Scientist: The target is an SCP domain-containing protein: MELPLTWDSNLENYAKWWASQRREDCRLRHSFPEGDFKLGENIYWGSGNTWTPTEAVNAWADEQKYYDYASNSCVEGQLCGHYTQIVWKSTRRVGCARVICDSGDVFMTCNYDPPGNYIGEKPY

The starting nanobody, numbered sequentially along its chain, is: QVQLQESGGGLVQPGGSLRLSCAASGDLKDIGIMGWYRQAPGHQRELVAVKAFEGLHYYTESVKGRFTISRDNARKMVYLQMNSLKPEDTAVYYCNAFGQTSGDKEDDFEDYWGQGTQVTVSS

Predicted structure:
């Protein structure tokens, strides 16, 4: 199934900003500490320069194997939210960025608009 | 050659209001985020508010409900409406733009800063 996501420069610029905010501490933190942010957000951290952006995206998409559509649930102890955001029915646009942190580690973030992962809704 | 110019600072009584304005000029090709930071004497500069595009904004907790950020992309302006001002809001307020000049490579976004405008809330 082909997802109709279009790269969006506003989302990319937002992602660049958030990535830049993580340069000093490289902590795996979302950009929305409270409920006023209305973007989907997938974040990833990798130690050193041994991983690639493709590996981050594959890890997110591979969460599909833990997702049960019939019950709209995730295998206990696993995460499915990165996958469900990627395939979310109403999401149209994506933008991503990464930064090499002061530690040498890499932080990557992607933003999605409209956001997905509403509680009680299925992604498709 | 990027310049940010703040205006609207001043002295105000507790509970009062001020509106800060900032104009960005120069060789800016793309401005992704505009915002306001502040620095009180003896403290590090802290983020107050940012505005990305319509409907997307962030406020630090201490100003939520009192400050409103807005942005005019066509004029490259950002504004900060500050209501219910308190003595702890006293600081130099700096305009910030996170953006790209026309001479920069595609991935080269940088922070640009204004000179600051003083806001003083008398006790």
């Amino acid at each position: 199934m082909e997802l109709p996501l279009t790269w969006d420069s506003n989302l990319e610029n937002y992602a660049k900003w958030w990535a830049s905010q993580r340069r000093e501490d490289c902590r795996l933190r979302h950009s929305f500490p409270e409920g006023d942010f209305k973007l989907g957000e997938n974040i990833y951290w990798g130690s050193g320069n041994t991983w690639t952006p493709t590996e981050a995206v594959n890890a997110w998409a591979d969460e599909q194997k833990y997702y049960d559509y019939a019950s709209n649930s995730c295998v206990e102890g696993q995460l499915c939210g990165h996958y469900t955001q990627i395939v979310w029915k109403s999401t149209r646009r994506v933008g991503c960025a990464r930064v090499i942190c002061d530690s040498g580690d890499v932080f990557m973030t992607c933003n999605y608009d409209p956001p997905g992962n509403y509680i009680g809704e299925k992604p498709y | 050659q990027v310049q940010l110019q703040e205006s609207g600072g001043g002295l105000v009584q507790p509970g009062g209001s001020l509106r800060l304005s900032c104009a960005a000029s120069g060789d800016l090709k793309d401005i992704g985020i505009m915002g306001w930071y502040r620095q009180a004497p003896g403290h590090q500069r802290e983020l107050v508010a940012v505005k990305a595009f319509e409907g997307l904004h962030y406020y630090t907790e201490s100003v939520k409900g009192r400050f409103t950020i807005s942005r005019d992309n066509a004029r490259k302006m950002v504004y900060l409406q500050m209501n219910s001002l308190k003595p702890e809001d006293t600081a130099v307020y700096y305009c910030n733009a996170f953006g790209q000049t026309s001479g920069d490579k595609e991935d080269d976004f940088e922070d640009y800063w204004g000179q600051g405008t003083q806001v003083t809330v008398s006790s």

Colleague: All the structures and binding effects we discuss are computed predictions, not laboratory measurements.

Scientist: Is a variant with binder edits Tyr58Gly in CDR2 and Asp107Glu in CDR3 worth synthesizing for tighter binding?

Colleague: The starting nanobody has no reliable placement on the target, so the old contacts are unknown. Probably not; predicted binding looks unchanged, and the start remains the parent, the design we build on. Gly58 only grazes target Phe32, and Glu107 finds no lasting partner.

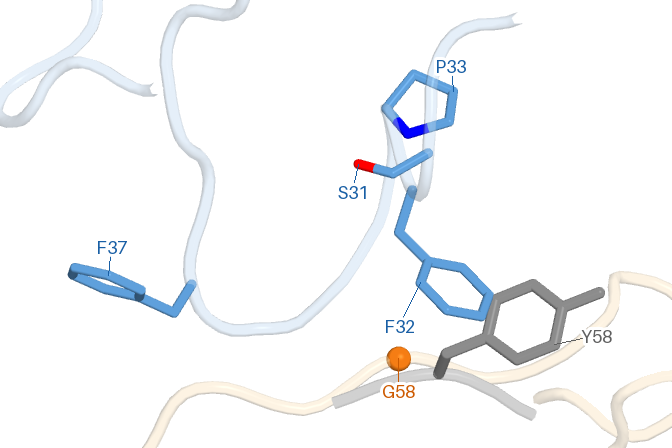
Tyr58Gly is shown with target Ser31, Phe32, Pro33 and Phe37, with the old side chain gray, the new residue orange and the target's residues blue. Each close-up shows one of several predicted models, with close polar atoms joined by dashes; the text goes by what most predictions agree on, which may be fewer bonds.

Scientist: What is your best estimate for Ala52Tyr with Leu56Phe, both in CDR2?

Colleague: Their original contacts are also unknown. The pair weakens binding, by this estimate, and is dropped. The variant cannot be placed reliably either, so contacts offer no explanation.

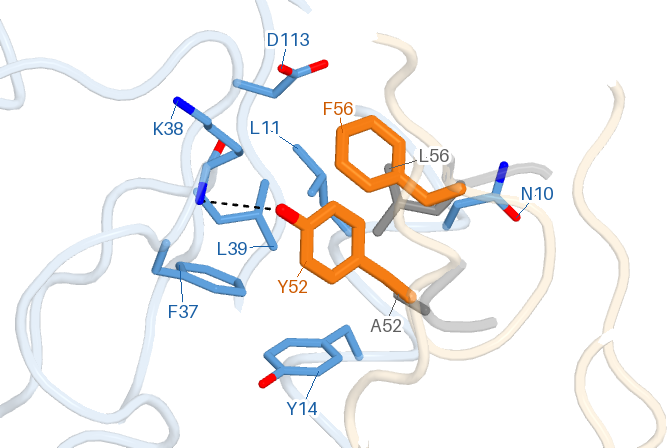
Ala52Tyr and Leu56Phe appear near target Tyr14, Lys38 and Leu39, with the old binder laid onto the new pose.

Scientist: Describe the binding consequence of Glu106Tyr, in CDR3.

Colleague: Glu106 has no contacts I can assign. The prediction is decline, so the parent stays. An aromatic ring replaces a negative charge, but with the binding geometry still uncertain, I cannot say why that hurts.

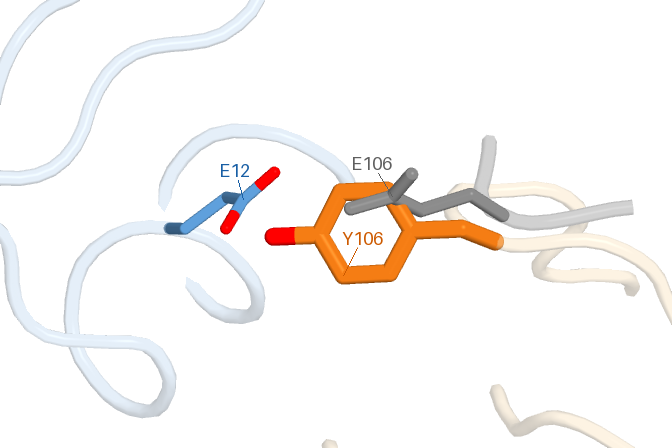
Glu106Tyr is shown with target Glu12.

Scientist: Would Ile33Val, in CDR1, be worth making?

Colleague: Ile33's partners are likewise unresolved. Yes, likely worth it: predicted binding improves, and this becomes the parent. The nanobody now takes a defined position, with Val33 against Trp17 on a target helix. Valine keeps isoleucine's branched, nonpolar character with one carbon fewer, which may let the loop settle against the broad indole ring.

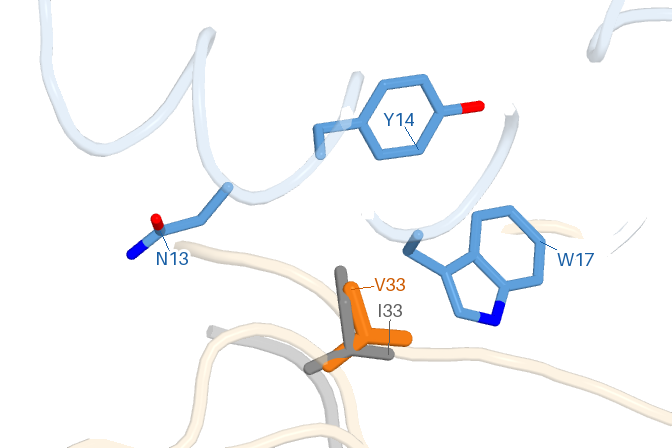
Ile33Val is shown with target Asn13, Tyr14 and Trp17.

Scientist: Does Phe53Leu with Phe98Val strengthen, weaken or preserve binding?

Colleague: In CDR2, Phe53 rests on target Asn10 and Leu11; in CDR3, Phe98 lies against target Lys16, Trp17 and Ser20. The pair greatly weakens binding, by this estimate, and is discarded. The nanobody loses its defined position. Smaller side chains probably cannot cover the helical surface as the rings do, though I cannot divide the blame between the edits.

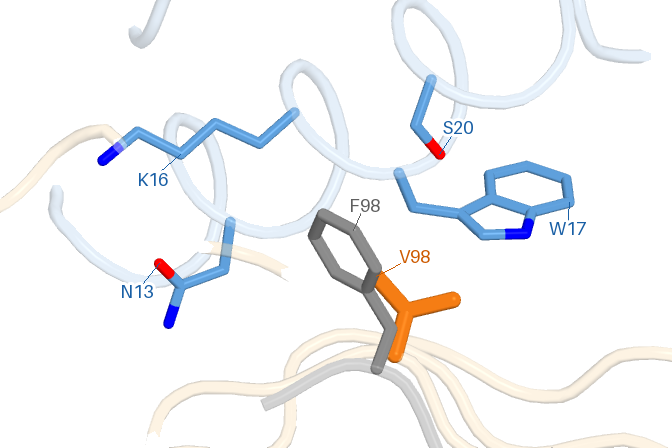
Phe98Val is shown with target Asn13, Lys16, Trp17 and Ser20.

Scientist: What comes of Tyr58Leu together with Asp111Leu in CDR3?

Colleague: Tyr58 leans on target Pro33, while Asp111 just brushes target Gln21. Improvement is the prediction, and both edits join the parent. Leu58 nestles against target Tyr14, Trp17 and Phe32, while Leu111 only skims target Trp17, Ser20 and Gln21. Burying leucine among three aromatics is a plausible source of the gain, but removing the charge at 111 could contribute too.

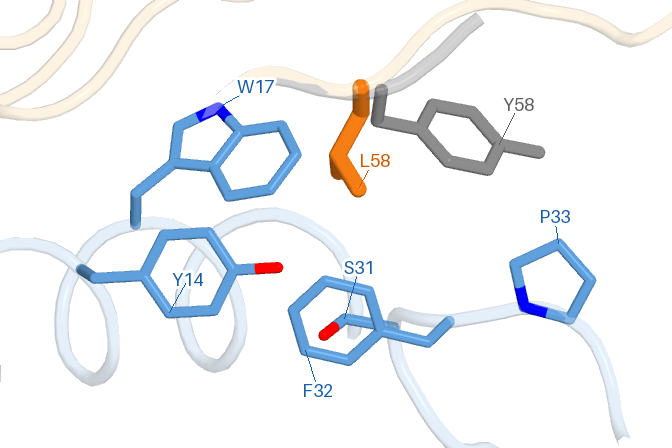
Tyr58Leu is shown with target Tyr14, Trp17, Phe32 and Pro33.

Scientist: If I want tighter binding, should I synthesize Ala52Ile?

Colleague: Ala52 makes glancing contact with target Tyr14. No, the variant is predicted to bind far worse, so alanine stays. No dependable bound arrangement remains, suggesting there is too little room for a bulky, branched side chain.

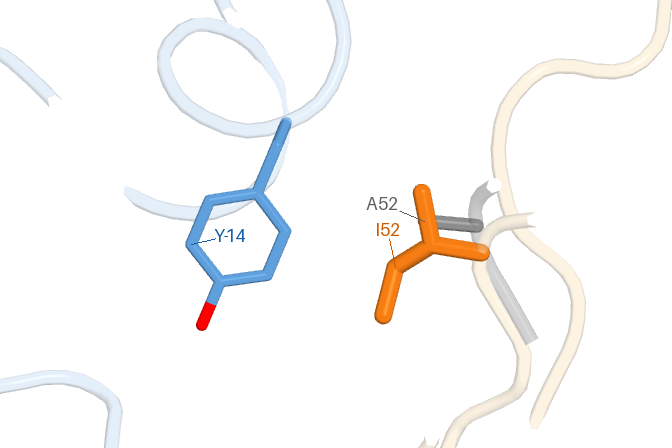
Ala52Ile is shown with target Tyr14.

Scientist: How do you estimate Asp108Glu, in CDR3, affects binding?

Colleague: Asp108 has no consistent contact with the target. The edit preserves binding, by this estimate, and is not carried forward. Glu108 finds no partner either, so extending the same charge by one carbon presumably matters little.

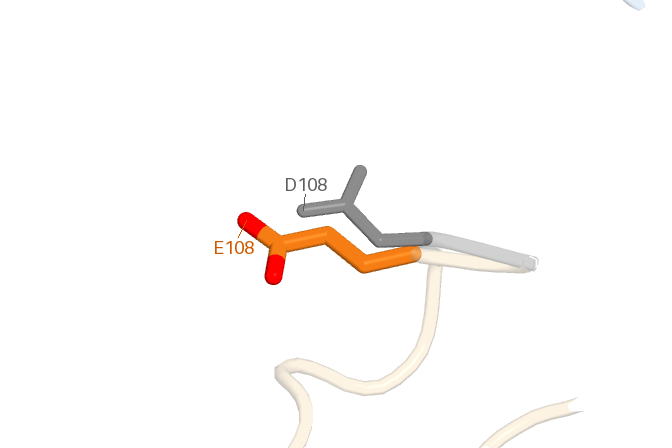
Asp108Glu is shown with no target residue near enough to draw.

Scientist: What is your a verdict on Leu58Lys?

Colleague: Leu58 sits among target Tyr14, Trp17 and Phe32. Decline, by prediction, so the parent keeps leucine. Lys58 lies along target Trp17 and Ser31 and hydrogen-bonds to the Ser31 backbone, but gives up Tyr14 and Phe32. That bond probably cannot repay the lost packing and the cost of drawing a charge partly out of water.

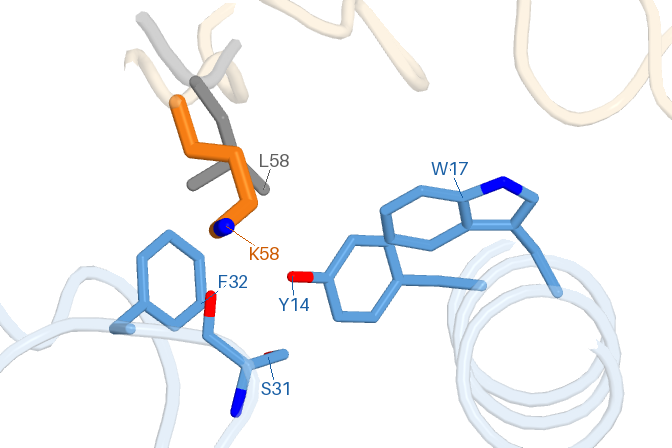
Leu58Lys is shown with target Tyr14, Trp17, Ser31 and Phe32.

Scientist: Is a variant combining Gly55Asp in CDR2 and Asp107Gly worth synthesizing?

Colleague: Gly55 has no regular target partner. Asp107 forms a salt bridge with target Lys16, but also sits near the like-charged target Glu12. Yes, likely worth it: modelled binding improves, and this becomes the parent. Gly107 hydrogen-bonds to Lys16 through its backbone, Asp55 makes no lasting contact, and binder Leu58 loses its packing against target Tyr14. Glycine may relieve repulsion and let the loop bend toward Lys16, although neither edit is tried alone.

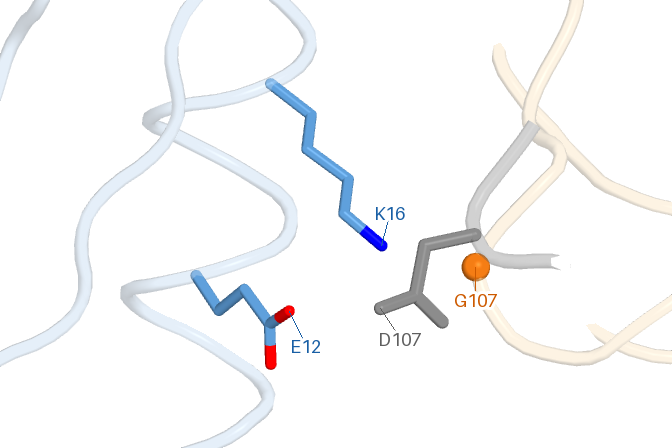
Asp107Gly is shown with target Glu12 and Lys16.

Scientist: Would you expect Leu56Arg to strengthen, weaken or preserve binding?

Colleague: Leu56 fits against target Tyr14, Phe32, Lys38 and Leu39. The edit weakens binding, by this estimate, and is set aside. Arg56 forms a salt bridge with target Asp113 but approaches the positive target Arg93, while binder Ala52 closes onto Tyr14. Repulsion and lost nonpolar contact likely outweigh those gains.

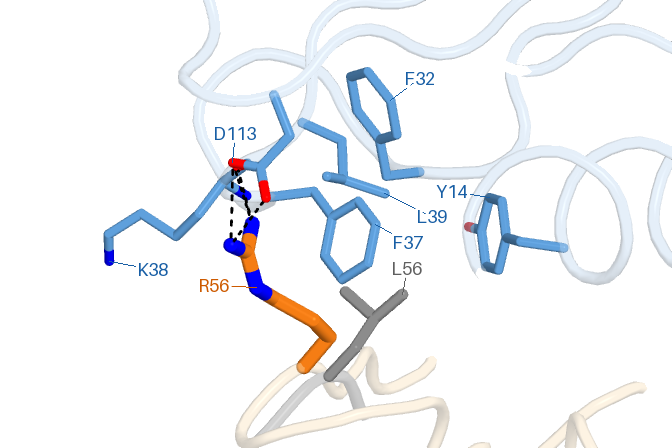
Leu56Arg is shown with target Tyr14, Phe32, Leu39 and Asp113.

Scientist: Can you sum up Ala52Ile on the current parent?

Colleague: Here Ala52 only grazes target Tyr14. Decline, and the predicted drop is large, so the parent is unchanged. The variant has no convincing placement, again consistent with crowding.

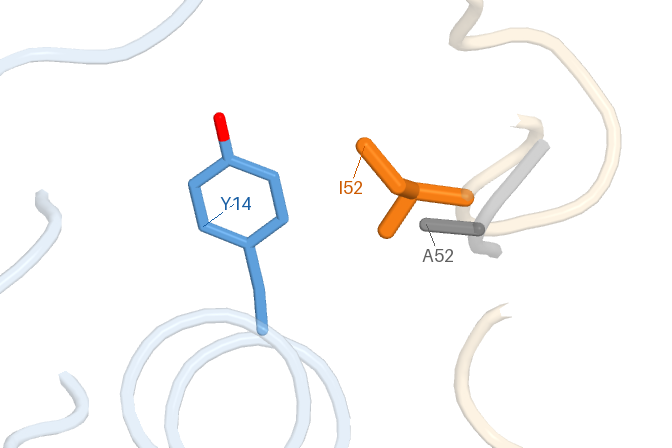
Ala52Ile is drawn beside target Tyr14.

Scientist: Does Leu56Val merit synthesis?

Colleague: Leu56 still contacts target Tyr14, Phe32, Lys38 and Leu39. Yes, it likely does: predicted binding is tighter, making this the parent. Val56 lets go of Lys38 but keeps the others, and binder Ala52 now rests against Tyr14. A shorter side chain may seat the loop more snugly. Ala52 gains that same contact with Arg56, so keeping position 56 nonpolar seems important as well.

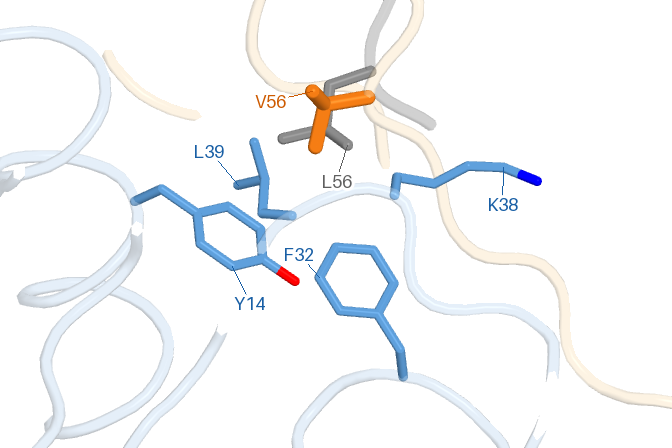
Leu56Val is shown with target Tyr14, Phe32, Lys38 and Leu39.

Scientist: Could you give me your best estimate for Phe98Leu?

Colleague: Phe98 now lies against target Lys16 and Trp17. The edit weakens binding, by this estimate, so phenylalanine stays. Leu98 keeps both partners and adds target Asn13, and binder Tyr37 gains a hydrogen bond to Trp17, but binder Ala52 loses its packing against target Tyr14. The flat ring probably fits this surface better, despite leucine's new contacts.

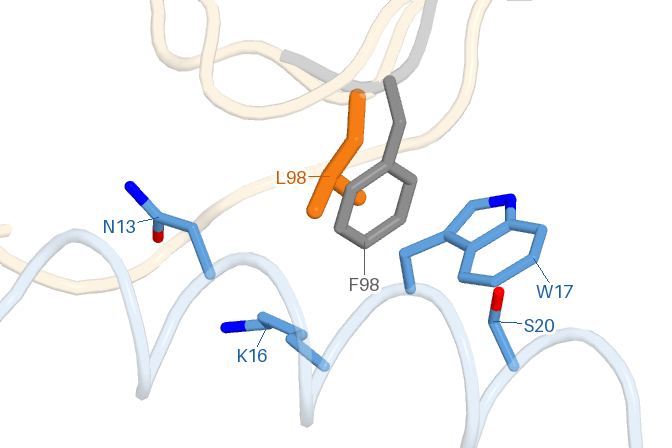
Phe98Leu is shown with target Asn13, Lys16, Trp17 and Ser20.

Scientist: With Val56 in the parent, which word describes Ala52Ile?

Colleague: Ala52 is now seated against target Tyr14. Decline, a steep one in the prediction, and the edit is rejected. The nanobody again lacks a reliable position, so shortening residue 56 apparently frees no usable room for isoleucine.

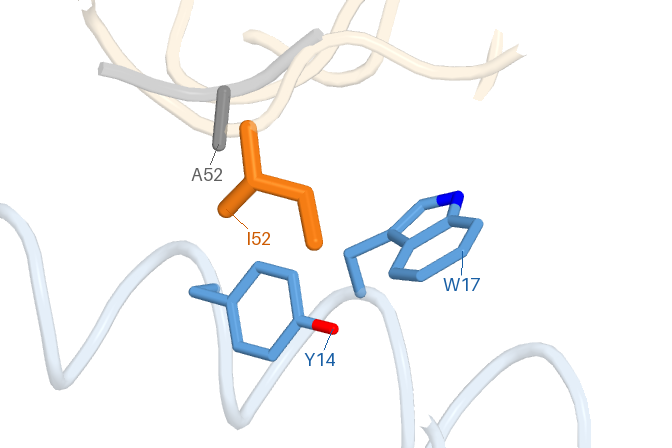
Ala52Ile appears with target Tyr14 and Trp17, with the variant laid onto the earlier design's pose.

Scientist: Which design comes out best overall?

Colleague: The one carrying Ile33Val, Gly55Asp, Leu56Val, Tyr58Leu, Asp107Gly and Asp111Leu. It is predicted to bind far better than the start, with moderate confidence in its interface.

Its sequence is: QVQLQESGGGLVQPGGSLRLSCAASGDLKDIGVMGWYRQAPGHQRELVAVKAFEDVHLYTESVKGRFTISRDNARKMVYLQMNSLKPEDTAVYYCNAFGQTSGDKEGDFELYWGQGTQVTVSS

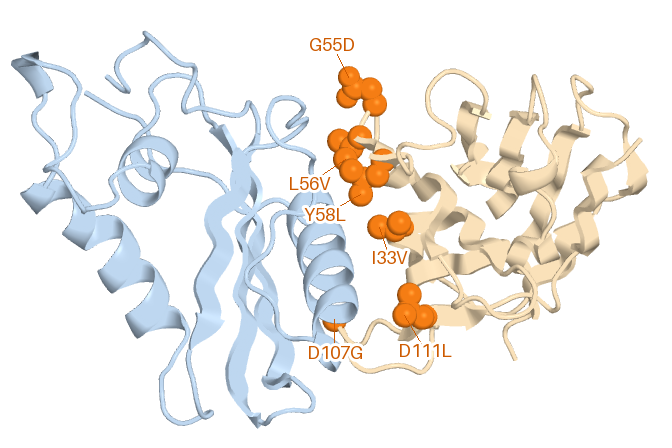
The whole final complex shows the target in pale blue, the binder in pale orange and side chains that differ from the start as orange spheres.

Scientist: So what does this target want from a binder?

Colleague: The predictions favor closely fitted nonpolar side chains around the target's helical Tyr14 and Trp17 and its loop residues Phe32 and Leu39. Binder Val33, Leu47, Val50, Leu58 and Phe98 gather around Trp17. Binder Ala52 and Val56 meet Tyr14, with Val56 also reaching Phe32 and Leu39. Binder Phe53 covers target Asn10, Leu11 and Leu39, while binder His57 and Phe109 rest on target Lys38 and Asn13, respectively. Hydrogen bonds link binder Tyr37 to target Gln21 and the binder's Gly107 backbone to target Lys16.

On the binder, the predictions prefer valine at 33 and 56, little bulk at 52, leucine at 58 and an aromatic ring at 98. Phenylalanine at 53 and glycine at 107 look useful too, though that evidence comes from paired edits. They disfavor enlarging residue 52, shrinking residue 98, and putting positive charge at 56 or 58, even when it brings a salt bridge or hydrogen bond.